Engineer: Which surface of the target does the binder cover?

Analyst: A mostly helical face with a hydrophobic middle and acidic flanks, plus a neighbouring strand. The target is a HicB-like antitoxin from Methanomicrobia, and the binder is a nanobody. Every structure and binding effect we discuss is computed, not measured.

Engineer: The target sequence is MSNLFISVDYCNSRYQRPIIFTALIREEAEGGYSIMSPELGVVSQGETIGEAKENIVEVVELYLESARDIGILEEVLADAGVDLKTVSDSIVLSEYVTTPLQASMA

The starting nanobody is DVQLQASGGGSVQAGGSLRLSCVASQNIAHMPVMGWYRQVPGSQRERVALILRGYTSYAGSVEGRFTISRDNAKNSIYLQMNNLKPEDSAVYYCRALYPKVYWGQGTQVTVSS

Here is the predicted structure of the unmutated complex.
Amino acid sequence: MSNLFISVDYCNSRYQRPIIFTALIREEAEGGYSIMSPELGVVSQGETIGEAKENIVEVVELYLESARDIGILEEVLADAGVDLKTVSDSIVLSEYVTTPLQASMA
Amino acid sequence: DVQLQASGGGSVQAGGSLRLSCVASQNIAHMPVMGWYRQVPGSQRERVALILRGYTSYAGSVEGRFTISRDNAKNSIYLQMNNLKPEDSAVYYCRALYPKVYWGQGTQVTVSS
């Protein structure tokens, strides 16, 4: 049985402001956990939920560092819903609300 | 764990070409960025080329001569190195970010005058 957990995680960005992002966690049928950031489109995994969280934080930090080095950091953050011109203590990529919805498989 | 196997290094005369390959043990389609780095003895490892979202970036010393590319079907990235110079001599490493940071073993490139 696959379980989905939703977590708000932090990243110590070399950008000097903490980045708050969403992590979607899924238990894999063969064991372990997959984890992804829907705002950034990055994925990771771990043997435990804690390890998966630690791993995706590392991936996010280096992904954003690489985007800065390439010169597309503003584009990457804008795609994630962030406007760097709006100053705050934290960069919050997006706000997700869960809502139950129904569709038919006719 | 991800294994990264770099190959394609060797000895070449200045002006020559080499193509490095880095093969991953897992599907690279989920890797947000991959890259090539190099290290000469007595120096820090330096960035040579990055590929992210189809964007590429190069160190100034190799721009116009090196091309990074990615083939998800072969779980590989490549570095085409043209017009090689003696100062390009180094051990070249590939790097990937899934599920965390991994480095390849390195492949030696030696360019003689």

Numbering sequentially along each chain, how do they fit together?

Analyst: The binder's CDR1 and CDR2 cover the target's helical stretch from Y63 to D79. CDR3 lies against target strand residues V43 to Q45 and helical N55, E58 and L62.

Engineer: Every swap is in the binder. How does the candidate L52I/K100R fare?

Analyst: It ranks about level with the start, which remains the incumbent. I52 keeps leucine's CDR2 contacts with target Y63, S66, A67 and I70 and adds I72. In CDR3, R100 still meets target N55 and gains a salt bridge to E58. Binder L50 loses its contacts, however, which may offset those additions.

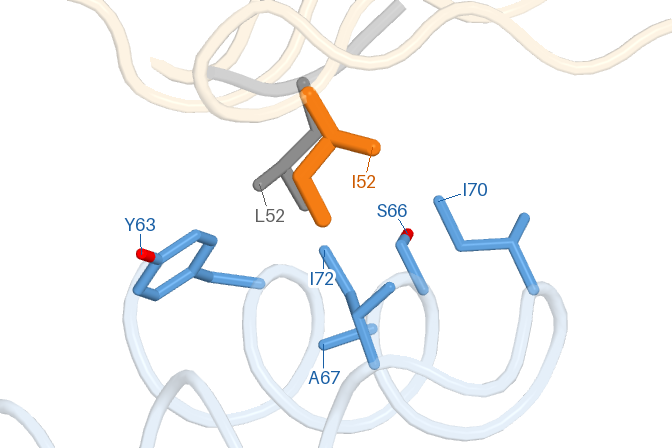
L52I with target Y63, S66, A67, I70 and I72; the old side chain is gray, the new one orange and the target's residues blue. In every panel, a dashed line is a polar contact in that particular model; the text follows the consensus of the predictions, so the two can differ.

Engineer: And L52V/K100R?

Analyst: That is a predicted gain and becomes the incumbent. R100 makes the same salt bridge, while V52 touches target Y63, I70 and I72. Only position 52 differs from the previous candidate, so valine is favored over isoleucine, perhaps because a smaller hydrophobe fits this patch more easily.

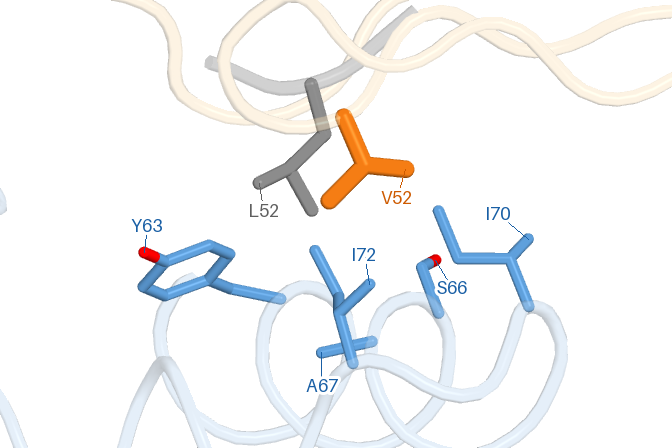
L52V beside target Y63, S66, A67, I70 and I72.

Engineer: What about S57D/V101D?

Analyst: The modelled interface improves, and both swaps carry forward. In CDR2, D57 touches target I70 as serine did. In CDR3, D101 keeps valine's contact with target L62 and backbone hydrogen bond to E58, but puts like charges together. Binder R47 also loses its salt bridge to target D69. The contacts don't explain this gain.

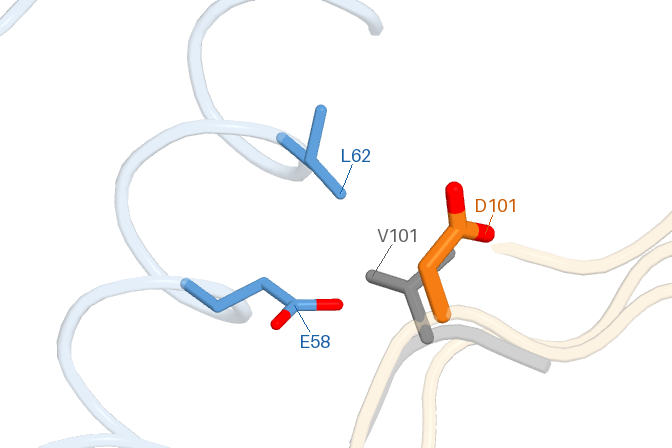
V101D near target E58 and L62.

Engineer: What does P32F/D101H do?

Analyst: It is predicted to destabilize the complex. In CDR1, F32 adds target G41 to proline's contacts with V42 and Y63, and H101 hydrogen bonds to E58 without the charge repulsion. Both look reasonable. Losing proline's rigidity might cost something, but the swaps can't be separated.

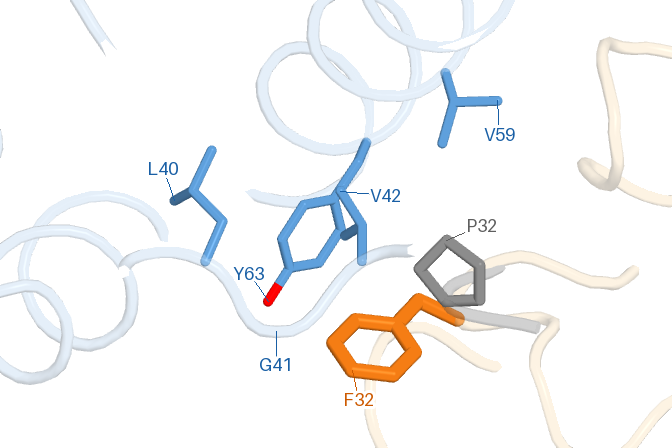
P32F among target L40, G41, V42, V59 and Y63.

Engineer: And R100W alone?

Analyst: A large predicted loss. Arginine touches target N55 and pairs with E58, whereas with tryptophan no reliable binding arrangement emerges. The bulky, uncharged ring may suit this polar spot poorly.

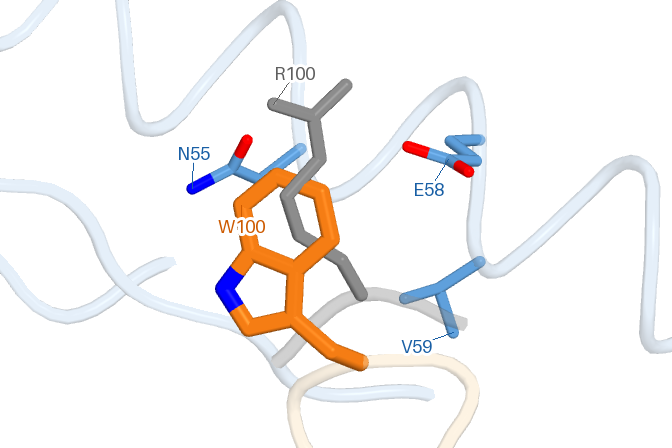
R100W with target N55, E58 and V59.

Engineer: How about V52M/L97F?

Analyst: It ranks lower. M52 keeps valine's partners and adds target S66. In CDR3, F97 retains target L62 and Y63 but loses leucine's contact with V59. Both side chains grow, so either could be fitting the helix less well.

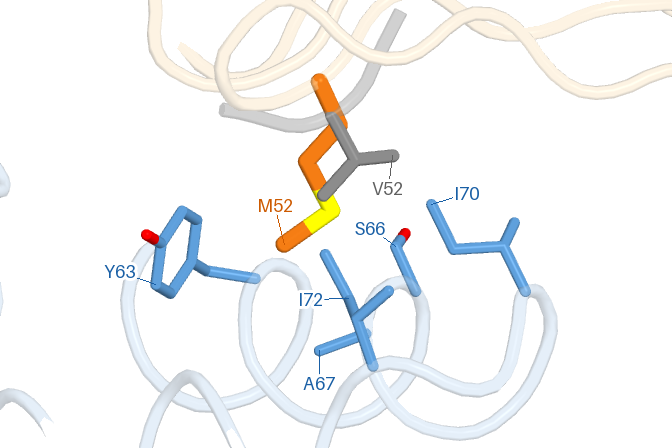
V52M against target Y63, S66, A67, I70 and I72.

Engineer: What happens with P99T?

Analyst: It is predicted to stabilize the complex and becomes the incumbent. T99 keeps proline's backbone hydrogen bond to target S44, and its contacts shift from S44 and Q45 to V43 and S44. Threonine's branched side chain favors extended backbones, which plausibly suits lying along a strand. Binder R95 also hydrogen bonds to target S66, and D101 no longer sits close to E58.

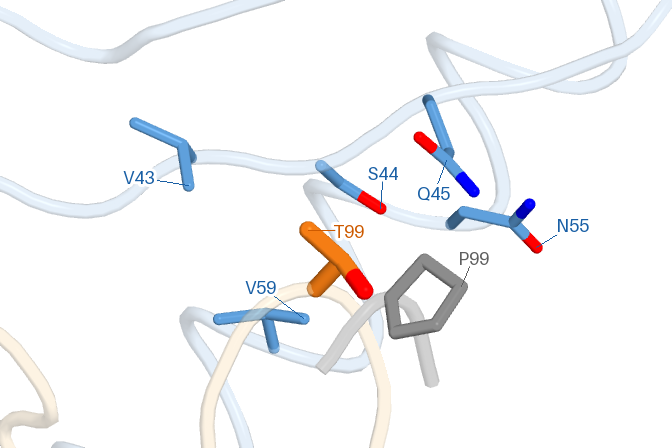
P99T with target V43, S44, Q45, N55 and V59.

Engineer: And R100Y/D101F?

Analyst: The modelled interface deteriorates sharply. Y100 gives up target N55 and the E58 salt bridge and only grazes V59. F101 touches L62, as aspartate already does, and binder R95 loses its bond to target S66. The rings seem to offer little in exchange for those polar interactions.

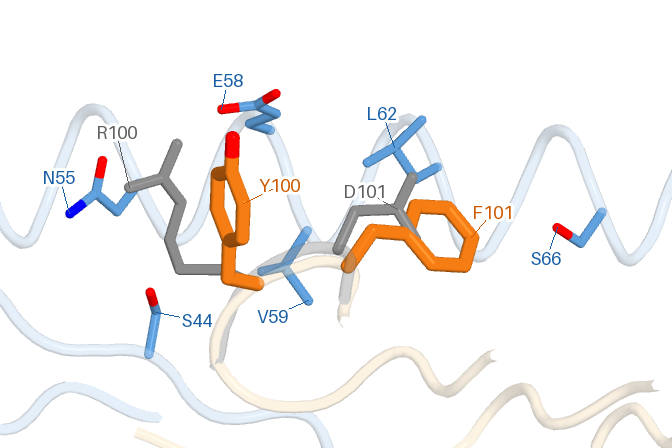
R100Y/D101F with target S44, N55, E58, V59, L62 and S66.

Engineer: What about D57P?

Analyst: It is predicted to be harmful. Proline still touches target I70, but binder L50 loses I70, and V52 loses Y63 and S66. Proline's constrained backbone may disturb how CDR2 sits on the helix.

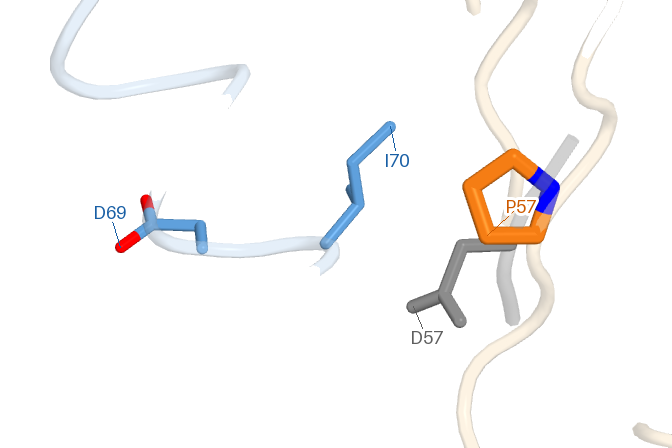
D57P beside target D69 and I70.

Engineer: How does Y55D come out?

Analyst: It is predicted to be harmless, with no gain, so the incumbent stays. This CDR2 tyrosine rests against target I72 and E75 and hydrogen bonds to the latter. Aspartate keeps I72 but places a negative charge near E75. That tolerance suggests the hydrogen bond contributes little.

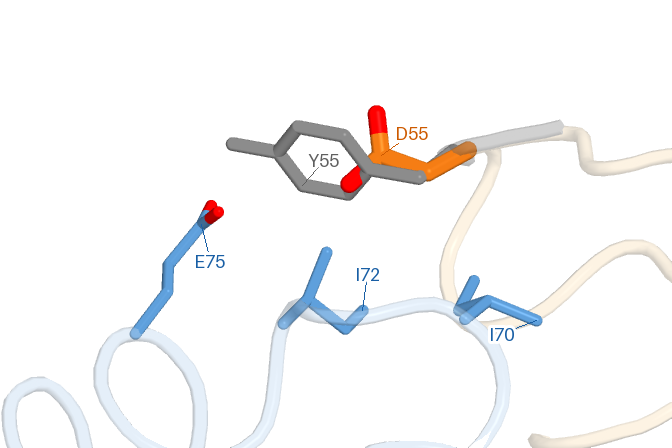
Y55D with target I70, I72 and E75.

Engineer: And R53A/R100F?

Analyst: The ranking is essentially unchanged, and neither swap is kept. In CDR2, A53 retains target Y63 but loses V76 and the salt bridge to D79. F100 loses the E58 bridge while touching Q45 and N55. So neither bridge appears indispensable, and position 100 can accept a ring, at least in this pairing.

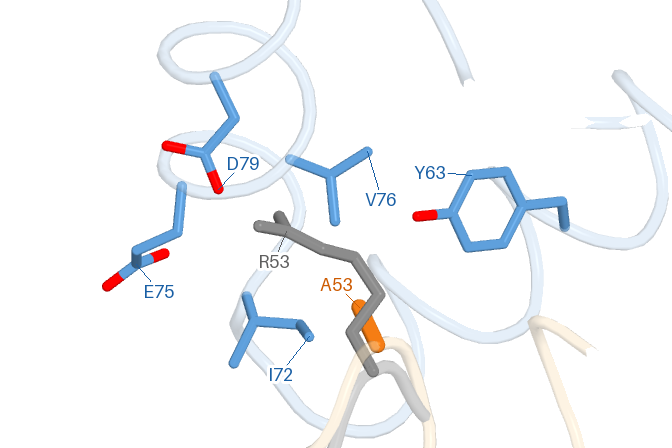
R53A with target Y63, I72, E75, V76 and D79.

Engineer: What does L50F/T99S give?

Analyst: A predicted loss. In CDR2, F50 adds target S66 to leucine's I70 contact. S99 keeps the backbone bond to target S44 but loses V43, and neighbouring R100 lets go of N55 and E58. Threonine's methyl group may help seat the loop, though F50 could share the blame.

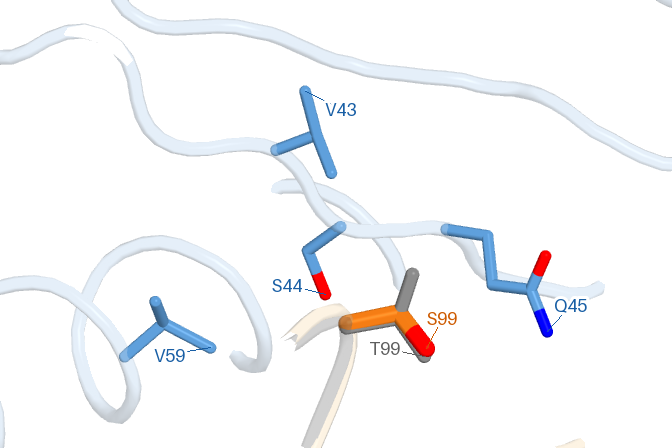
T99S beside target V43, S44, Q45 and V59.

Engineer: And Y98I?

Analyst: That ranks much lower. The CDR3 tyrosine lies against target V43, while isoleucine merely brushes V43 and V59. Binder T99 also loses V43, and R100 its salt bridge. A broad ring here may brace this stretch of the loop.

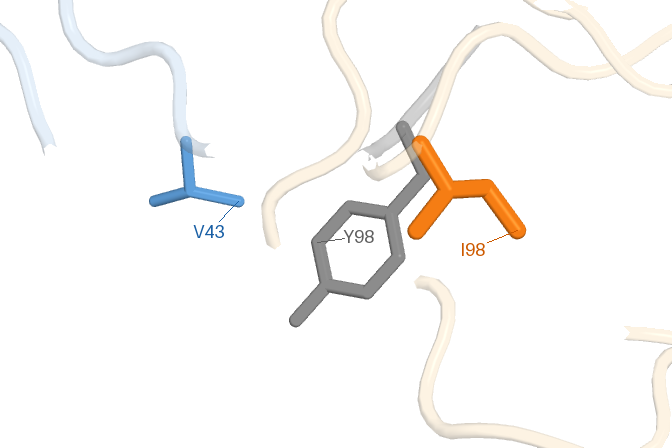
Y98I next to target V43.

Engineer: How about D57Q/T99G?

Analyst: It is predicted to destabilize the complex considerably. Q57 still touches target I70. G99 keeps the S44 hydrogen bond and adds a backbone bond to V43, but threonine's side-chain packing is gone, and R100 loses N55 and E58. Glycine may leave CDR3 too flexible, although its effect isn't isolated.

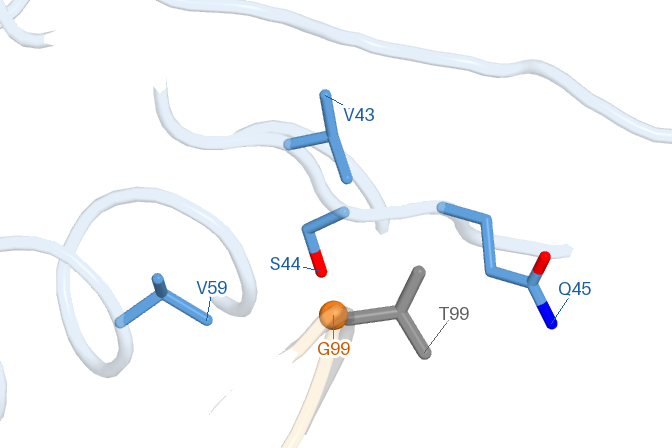
T99G with target V43, S44, Q45 and V59.

Engineer: What about L50S/Y98W?

Analyst: The modelled interface holds about steady, and the incumbent remains. S50 has only a faint contact with target I70, while W98 preserves tyrosine's contact with V43. That fits a preference for an aromatic residue at 98 and a modest role for L50.

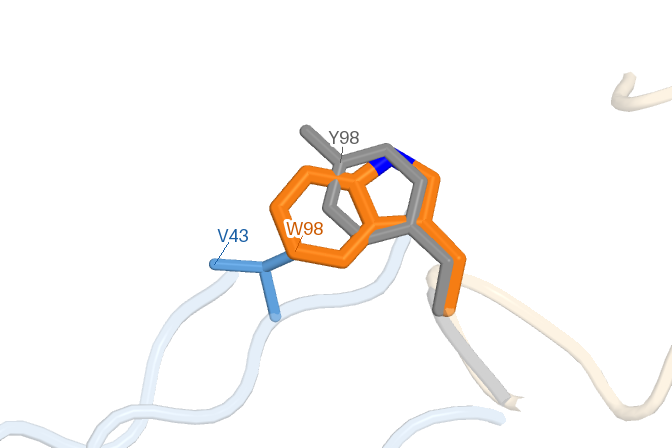
Y98W against target V43.

Engineer: And L97Y?

Analyst: It is predicted to be very harmful. Leucine nestles among target V59, L62 and Y63, and with tyrosine the binder finds no convincing placement. Together with the loss from the candidate containing F97, this suggests a snug hydrophobic site with little room for a ring.

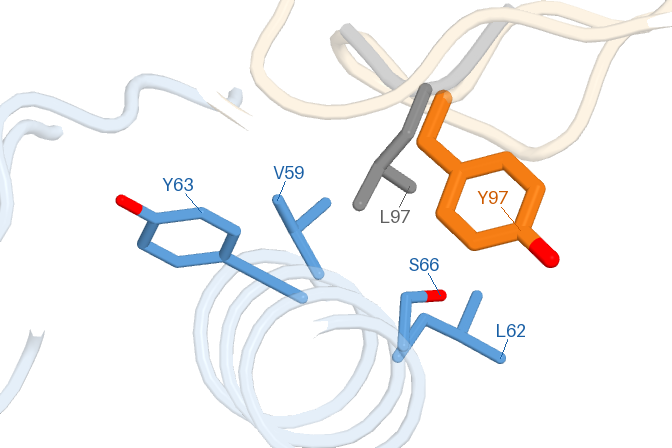
L97Y among target V59, L62, Y63 and S66.

Engineer: How does R95L/T99E fare?

Analyst: It ranks far lower. In CDR3, L95 loses arginine's hydrogen bond to target S66 and makes no lasting contact. E99 keeps threonine's contacts and adds Q45, but brings a negative charge to an already acidic target, and binder R100 loses N55. Either swap could be responsible.

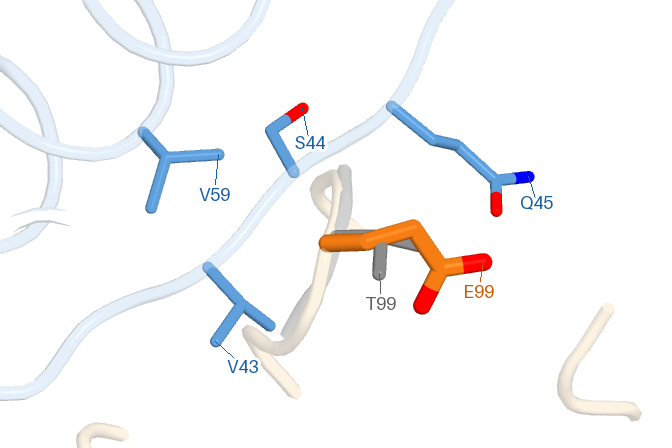
T99E beside target V43, S44, Q45 and V59.

Engineer: Which design is best overall?

Analyst: The one carrying L52V/S57D/P99T/K100R/V101D. It ranks far higher than the start, and its interface is predicted with confidence.

Its sequence is DVQLQASGGGSVQAGGSLRLSCVASQNIAHMPVMGWYRQVPGSQRERVALIVRGYTDYAGSVEGRFTISRDNAKNSIYLQMNNLKPEDSAVYYCRALYTRDYWGQGTQVTVSS

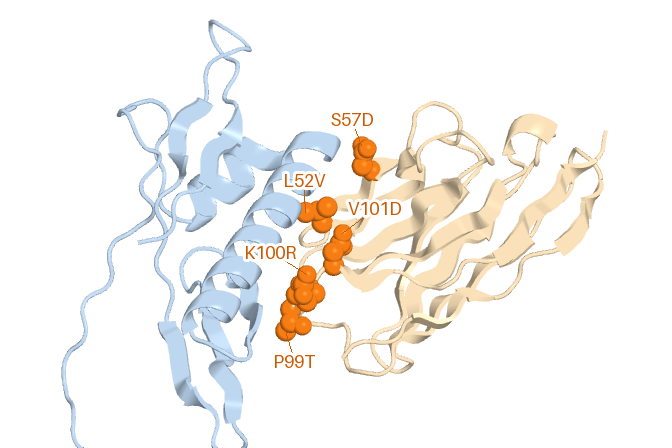
The whole final complex, with the target pale blue, the binder pale orange and the side chains that differ from the start as orange spheres.

Engineer: So what does this target want from a binder?

Analyst: The predictions favor compact hydrophobes on the helical face and a CDR3 fitted closely to the strand. On the binder, that means valine at 52 against target Y63, A67, I70 and I72, and leucine at 97 among V59, L62 and Y63. They favor an aromatic residue at 98 against target V43 and threonine at 99, its backbone bonded to S44. Arginine suits 100, opposite target E58, though phenylalanine is tolerated alongside A53. P32 and R95 are worth keeping, on evidence from paired swaps only, and the aspartates at 57 and 101 help as a pair for unclear reasons.

Binder positions 53 and 55 look more forgiving, as does shrinking 50. The predictions argue against rings at 97, isoleucine at 98, tryptophan at 100 and proline at 57. Less certainly, they disfavor tyrosine at 100 and serine, glycine or glutamate at 99. Extra contacts alone don't reliably bring a predicted gain on this surface.